# Fitting a nanobody to a YlxR family protein from Demequina

This site posed a problem of mixed chemistry. Its strands and loops set greasy valine and leucine side chains beside an aspartate, an asparagine and several hydroxyl groups. A binder had to cover the hydrocarbon without leaving those polar groups short of partners.

The target was a YlxR family protein from Demequina, possibly a single domain of it: MTLSSQPLASRTPASDPSGPVRTCVGCRKLDAQSVLMRVVLDGNLVVADLNRSLPGRGAWLHRSDECLATALQRRAFGRAFRAPQADASGITLES

The starting binder was a 113-residue nanobody: QVQLQESGGGLVQAGGSLRLSCAASGNPRLLALMGWYRQAPGKEREFVAAILRSGGAGYADSVKGRFTISRDNAKNTVYLQMNSLKPEDTAVYYCASGFFKYWGQGTQVTVSS

A model of the two together, with the target as the first chain:
């Protein structure tokens, strides 16, 4: 009765380390959620959600200077959050 | 820069409660996301809870339902209310901010049976 080909999410066995895939807002390529950084909007401030525990709509970004710069140049955070005044100037990728 | 000062730690019996405080000062952008981590002897630091300036909060699974993070933005102070404490909650608790790059000195919490 139930077909095994239905949801792709049920096909992520233990040997698949990535789990869900997300699109990087900088480069627009898919990648594993585990290698992307989640960001959320708090007021107009874009905040890194390093532990993926914070509520709200998330956006995803490769942990690279290139993807961050591209997202900033293209105002990708404003589109992702539907918030044209989103301020991501405080996002840093390394300590 | 950011300065963080924890307080409120101590010795408590299992099932008891403690409230930790973290007084913060510095660059407001670096205080937007604040949180608590803990480290037991011989273990890596682990995430406990985080809170946004707006009050949205997230928790580690091991503390959901027992711990509550809150903040008072007028005082730049973050709180961790810890209820139903267990011996495995024994650790040094650290306040953190700025992509968790800035840390306080930590406050010891010891839960005895």
């Amino acid at each position: 009765m139930t077909l095994s080909s239905q949801p792709l999410a049920s096909r992520t066995p233990a040997s698949d380390p990535s789990g869900p895939v997300r699109t990087c807002v900088g480069c627009r390529k898919l990648d594993a959620q585990s290698v992307l950084m989640r960001v959320v909007l708090d007021g107009n401030l874009v905040v890194a959600d390093l532990n993926r525990s914070l509520p709200g709509r998330g956006a995803w970004l490769h942990r690279s200077d290139e993807c961050l710069a591209t997202a900033l140049q293209r105002r990708a955070f404003g589109r992702a959050f539907r918030a044209p005044q989103a301020d991501a100037s405080g996002i840093t990728l390394e300590s | 820069q950011v300065q963080l000062q924890e307080s409120g730690g101590g010795l408590v019996q299992a099932g008891g409660s403690l409230r930790l405080s973290c007084a913060a000062s510095g660059n407001p952008r670096l205080l937007a996301l604040m949180g608590w981590y803990r480290q037991a002897p011989g273990k890596e630091r682990e995430f406990v809870a985080a809170i946004l300036r707006s009050g949205g909060a997230g928790y580690a699974d091991s503390v959901k339902g027992r711990f509550t993070i809150s903040r008072d933005n007028a005082k730049n102070t973050v709180y961790l209310q810890m209820n139903s404490l267990k011996p495995e909650d024994t650790a040094v608790y650290y306040c953190a901010s700025g992509f968790f790059k800035y840390w306080g000195q930590g406050t010891q919490v010891t839960v005895s049976s």

Every structure and binding outcome here came from computational prediction, not from measurement. Numbering runs sequentially along each chain, without an antibody scheme. Each trial was compared with the best design so far, called the template.

## Trial 1: L52I+K101R

L52I+K101R ranked far lower than the starting design. Binder Leu52 in CDR2 had nestled against target Val40, Asp42, Val47 and Leu54, while Lys101 in CDR3 lay against target Ser95. The variant had no reliable pose. Isoleucine branches closer to the backbone and may have fitted poorly, but the two changes could not be separated.

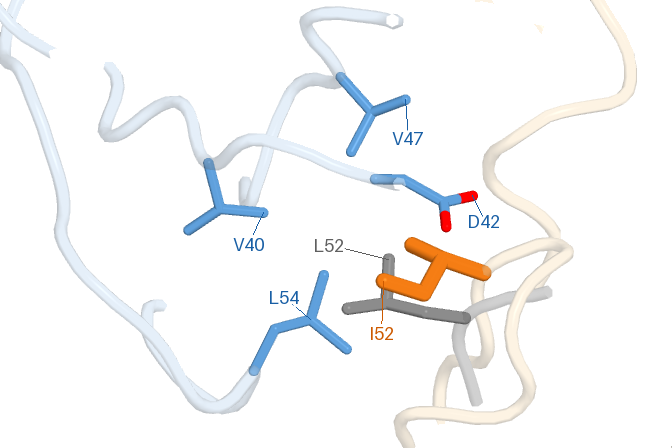
L52I beside target Val40, Asp42, Val47 and Leu54, with the old side chain gray, the new one orange and target residues blue. The close-ups each come from a single predicted structure, whose polar contacts are dashed; the text follows the consensus of the predictions, so the two can differ.

## Trial 2: R29L

R29L was predicted to stabilize the complex and became the template. In CDR1, Arg29 had hydrogen-bonded to target Ser89 and rested on Gly90. Leucine gave up both contacts and met target Leu45, while binder Phe100 gained packing against target Leu50. Covering hydrocarbon was probably worth more than a hydrogen bond from a long, flexible side chain.

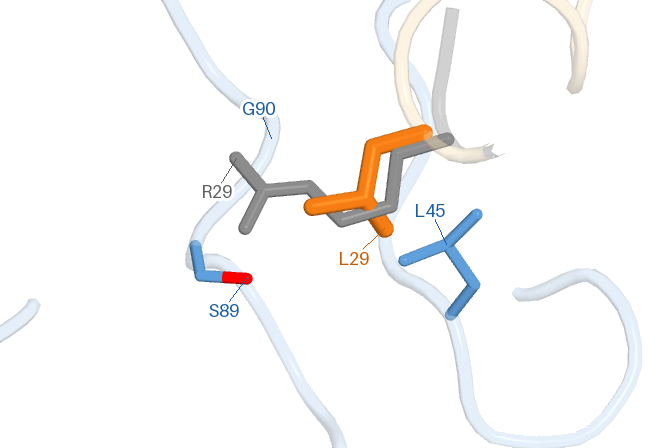
R29L with target Leu45, Ser89 and Gly90.

## Trial 3: L33M+S54K

With L33M+S54K, the model found binding far less likely. Binder Leu33 had covered target Val47 and Leu54, and binder Ser54 had hydrogen-bonded to target Asp42 through both backbone and side chain. No dependable pose emerged. Lysine might seem a natural partner for aspartate, but it cannot reproduce serine's short reach. The methionine could equally have been responsible.

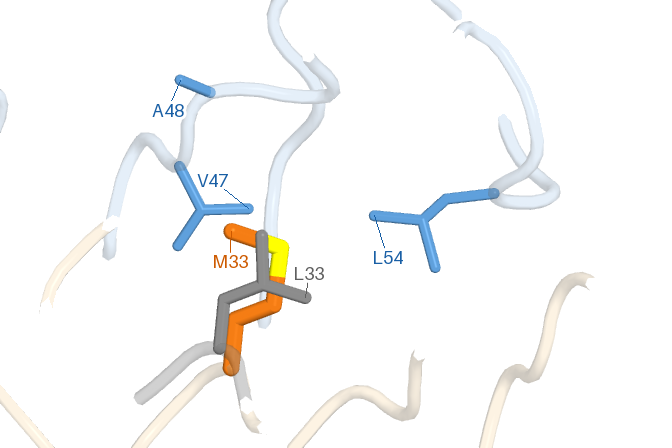
L33M with target Val47, Ala48 and Leu54.

## Trial 4: A57F

A57F ranked lower than the template. Like the alanine, the phenylalanine in CDR2 only grazed target Ser53, Leu54 and Pro55, and binder Leu52 lost its contact with target Val40. The ring apparently disturbed the loop without finding a surface of its own.

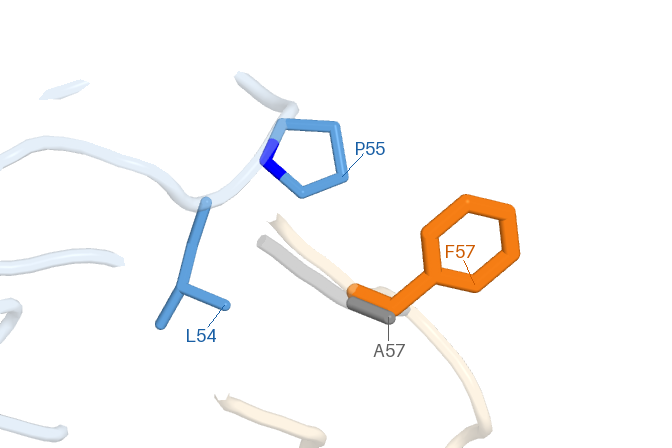
A57F near target Leu54 and Pro55.

## Trial 5: F99T

F99T left the ranking about level, so the template stayed. In CDR3, Phe99 had leaned on target Ala48, Ile91 and Thr92, whereas threonine merely brushed Ala48, Leu50 and Thr92. Losing that packing at no clear cost suggested that the ring contributed little overall.

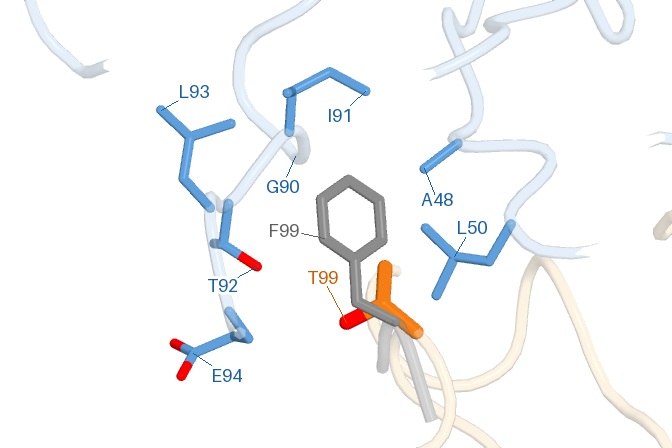
F99T with target Ala48, Leu50 and the stretch from Gly90 to Glu94.

## Trial 6: A50W

A50W was predicted to destabilize the complex greatly. Binder Ala50 in CDR2 had made only slight contact with target Leu54, and the tryptophan variant could not be placed with confidence. A light contact need not mean an empty cavity, and there was probably no room for an indole.

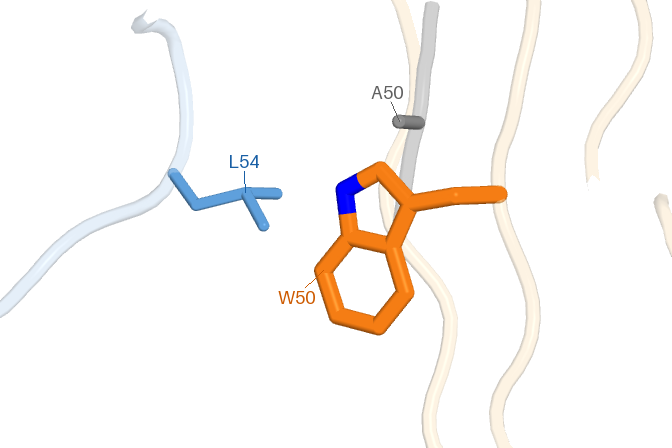
A50W beside target Leu54.

## Trial 7: G58A

By the model, G58A was far less likely to bind. Gly58 in CDR2 had skimmed target Ser53 and Leu54, and adding one methyl group left no trustworthy pose. Close spacing or a backbone shape that suits glycine could have been the cause, though the contacts did not settle it.

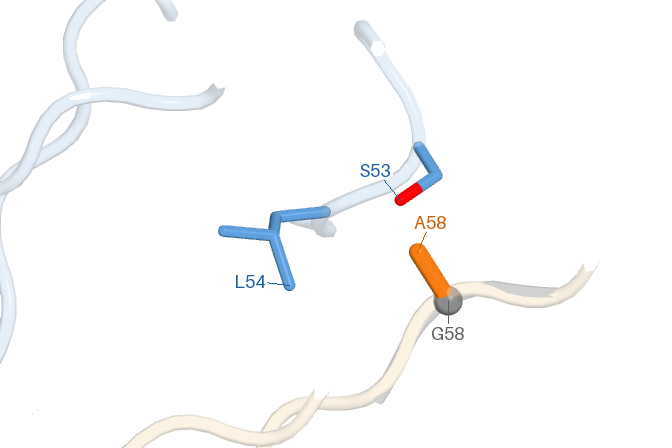
G58A laid onto the earlier design's pose, near target Ser53 and Leu54.

## Trial 8: G56N

The G56N variant ranked lower. Gly56 in CDR2 had lightly touched target Leu54 and Pro55. Asparagine packed against Pro55, but binder Leu52 again lost target Val40. The new peripheral contact seemed to come at the expense of a more central one.

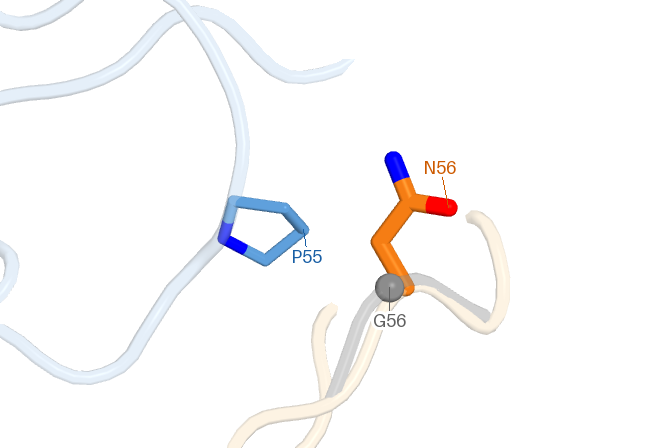
G56N beside target Pro55.

## Trial 9: S54D

For S54D, the prediction was a strongly destabilized complex. Binder Ser54 had hydrogen-bonded to target Asp42, and the variant had no credible pose. Aspartate removed the hydroxyl donor and would have brought two negative charges together. This change alone showed that the position was sensitive, though it did not establish which change had mattered in L33M+S54K.

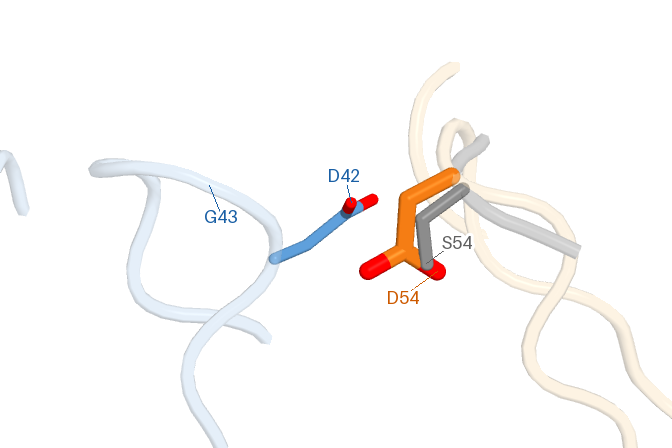
S54D with target Asp42 and Gly43.

## Trial 10: F99Q

F99Q ranked higher and was carried forward alongside R29L. Glutamine kept phenylalanine's packing on target Ala48, gave up Ile91, and hydrogen-bonded to both the backbone and side chain of Thr92. It probably combined polar groups, which phenylalanine lacked, with a reach that threonine lacked.

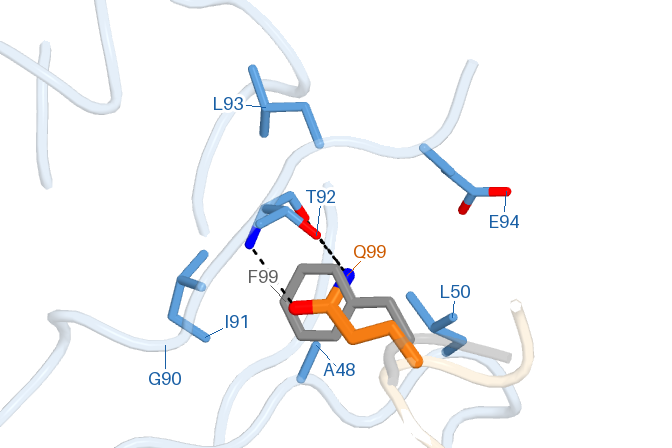
F99Q with target Ala48, Leu50 and residues Gly90 through Glu94.

## Trial 11: G58S

G58S made binding less likely, according to the model. Where glycine had barely met target Ser53 and Leu54, serine packed on both and hydrogen-bonded to Ser53. However, binder framework residue Phe47 lost its own contact with Ser53. The added interactions apparently did not repay the disturbance.

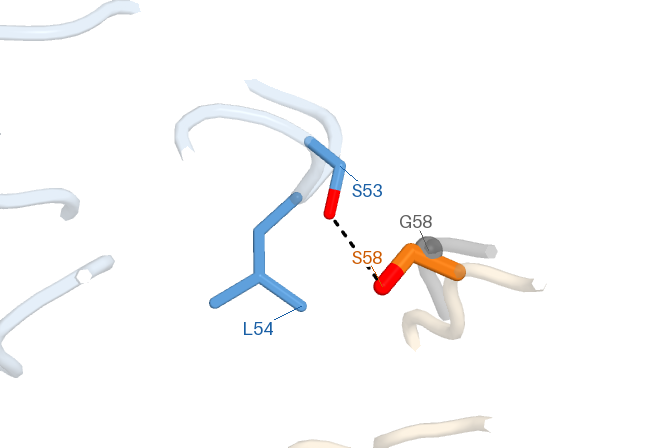
G58S with target Ser53 and Leu54.

## Trial 12: P28S+F100E

Together, P28S+F100E were predicted to stabilize the complex, and both entered the template. Neither proline nor serine at CDR1 position 28 touched the target consistently. In CDR3, Phe100 by now only grazed target Leu50 and Asn51, while glutamate packed against Leu50, presumably through its methylene groups. Serine may also have relaxed CDR1, so neither change could be credited alone.

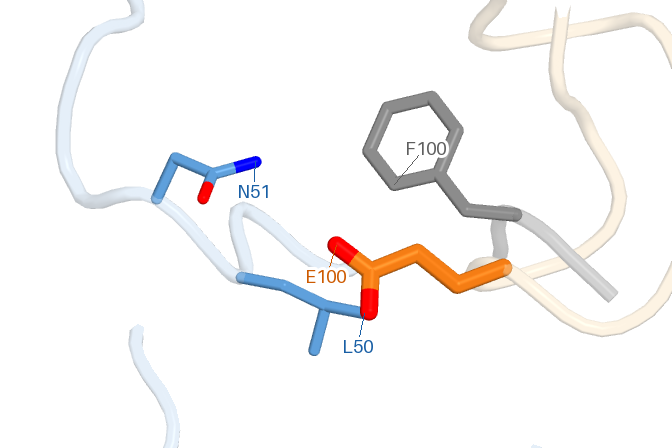
F100E with target Leu50 and Asn51.

## Trial 13: G56Y

G56Y ranked far below the template. Tyrosine turned glycine's glancing contact with target Pro55 into packing, but the binder shifted and its Leu52 lost target Val40. This repeated the asparagine pattern, with the greater bulk plausibly explaining the greater penalty.

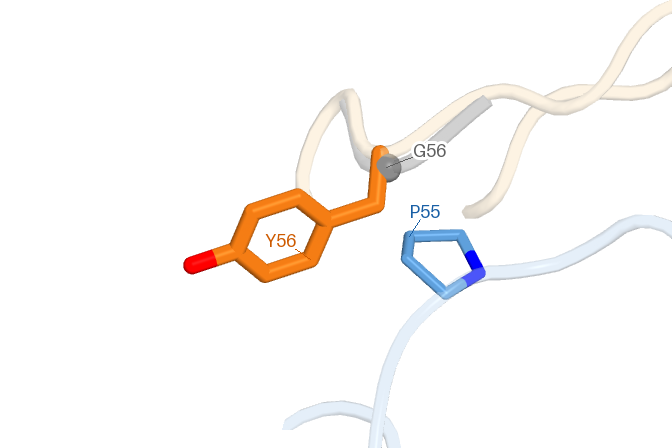
G56Y beside target Pro55.

## Trial 14: L33Y

L33Y was predicted to destabilize the complex. In CDR1, tyrosine retained leucine's contacts with target Val47 and Leu54 and added a hydrogen bond to Asn51. Those contacts did not explain the decline, although a flat ring may fit this patch less well than a branched chain.

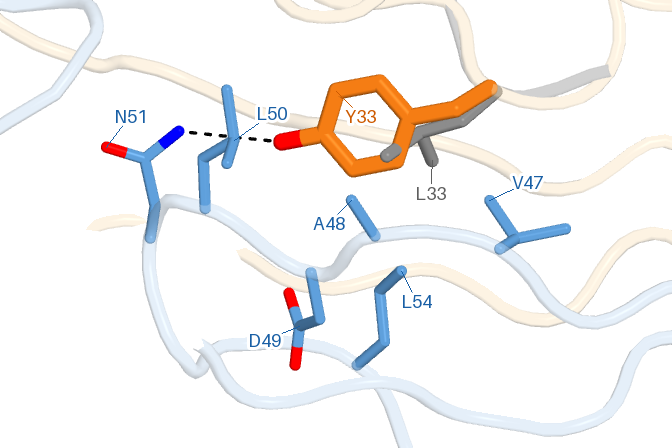
L33Y with target Val47 through Asn51 and Leu54, the old binder laid onto the new pose.

## Trial 15: G58E

The model judged G58E much less likely to bind. Glycine's light contact with target Ser53 and Leu54 gave way to an uncertain pose. Alanine, serine and glutamate had now all ranked below glycine, which pointed to a need for glycine itself more than to a problem of charge.

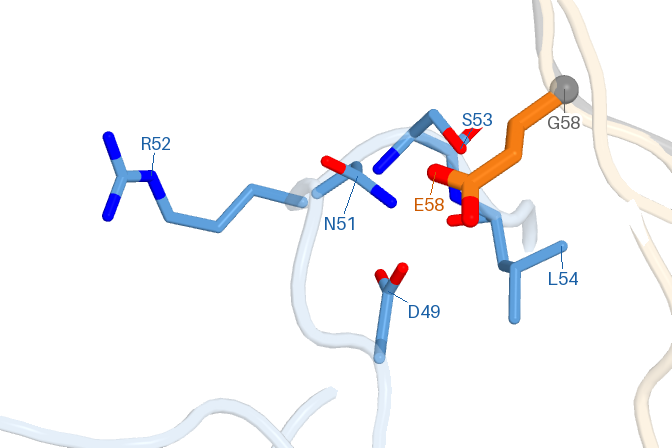
G58E laid onto the earlier design's pose, with target Asp49 and Asn51 through Leu54.

## Trial 16: L29T

L29T ranked about the same as the template, and leucine was retained. Both side chains packed against target Leu45. Threonine's methyl group may have supplied enough nonpolar surface for that contact.

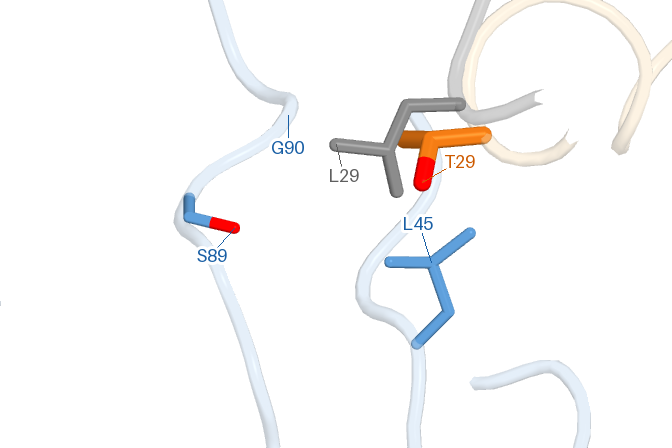
L29T with target Leu45, Ser89 and Gly90.

## The resulting design

The best design carried P28S+R29L+F99Q+F100E. It ranked far higher than the start, and its interface was predicted with confidence.

Its sequence was: QVQLQESGGGLVQAGGSLRLSCAASGNSLLLALMGWYRQAPGKEREFVAAILRSGGAGYADSVKGRFTISRDNAKNTVYLQMNSLKPEDTAVYYCASGQEKYWGQGTQVTVSS

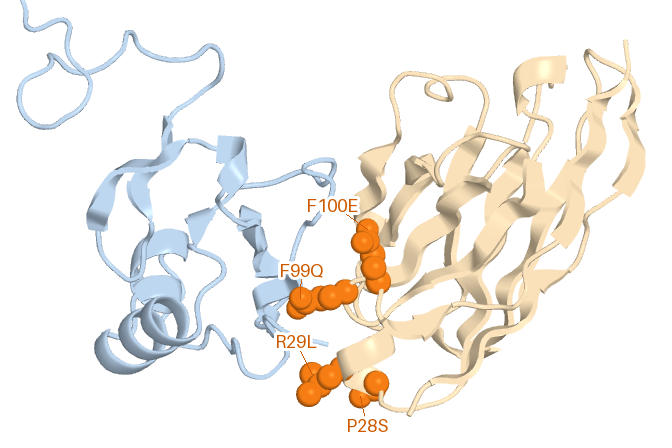
The final complex, with the target pale blue, the binder pale orange and the side chains that differ from the start as orange spheres.

## What this target wants from a binder

The predictions favored an aliphatic center, with binder Leu33 and Leu52 covering target Val47 and Leu54, and Leu52 also reaching Val40. Beside it, binder Ser54 and the Arg53 backbone held target Asp42 by hydrogen bonds. Framework Tyr37 bonded to target Asn51 and Phe47 lay against Asn51 and Ser53, although neither framework residue was varied.

Around that center, the model preferred an uncharged side chain at binder position 29, either leucine or threonine, against target Leu45. At 99 it favored glutamine, which packed on target Ala48 and kept a hydrogen bond to the Thr92 backbone in the final complex. Glu100 against target Leu50 was supported only in combination with Ser28.

The predictions argued against an acidic residue facing target Asp42, tyrosine at binder position 33, and added bulk in CDR2. They favored keeping binder Ala50, Gly56, Ala57 and Gly58 small, since every enlargement tried there ranked lower, even when it made new contacts.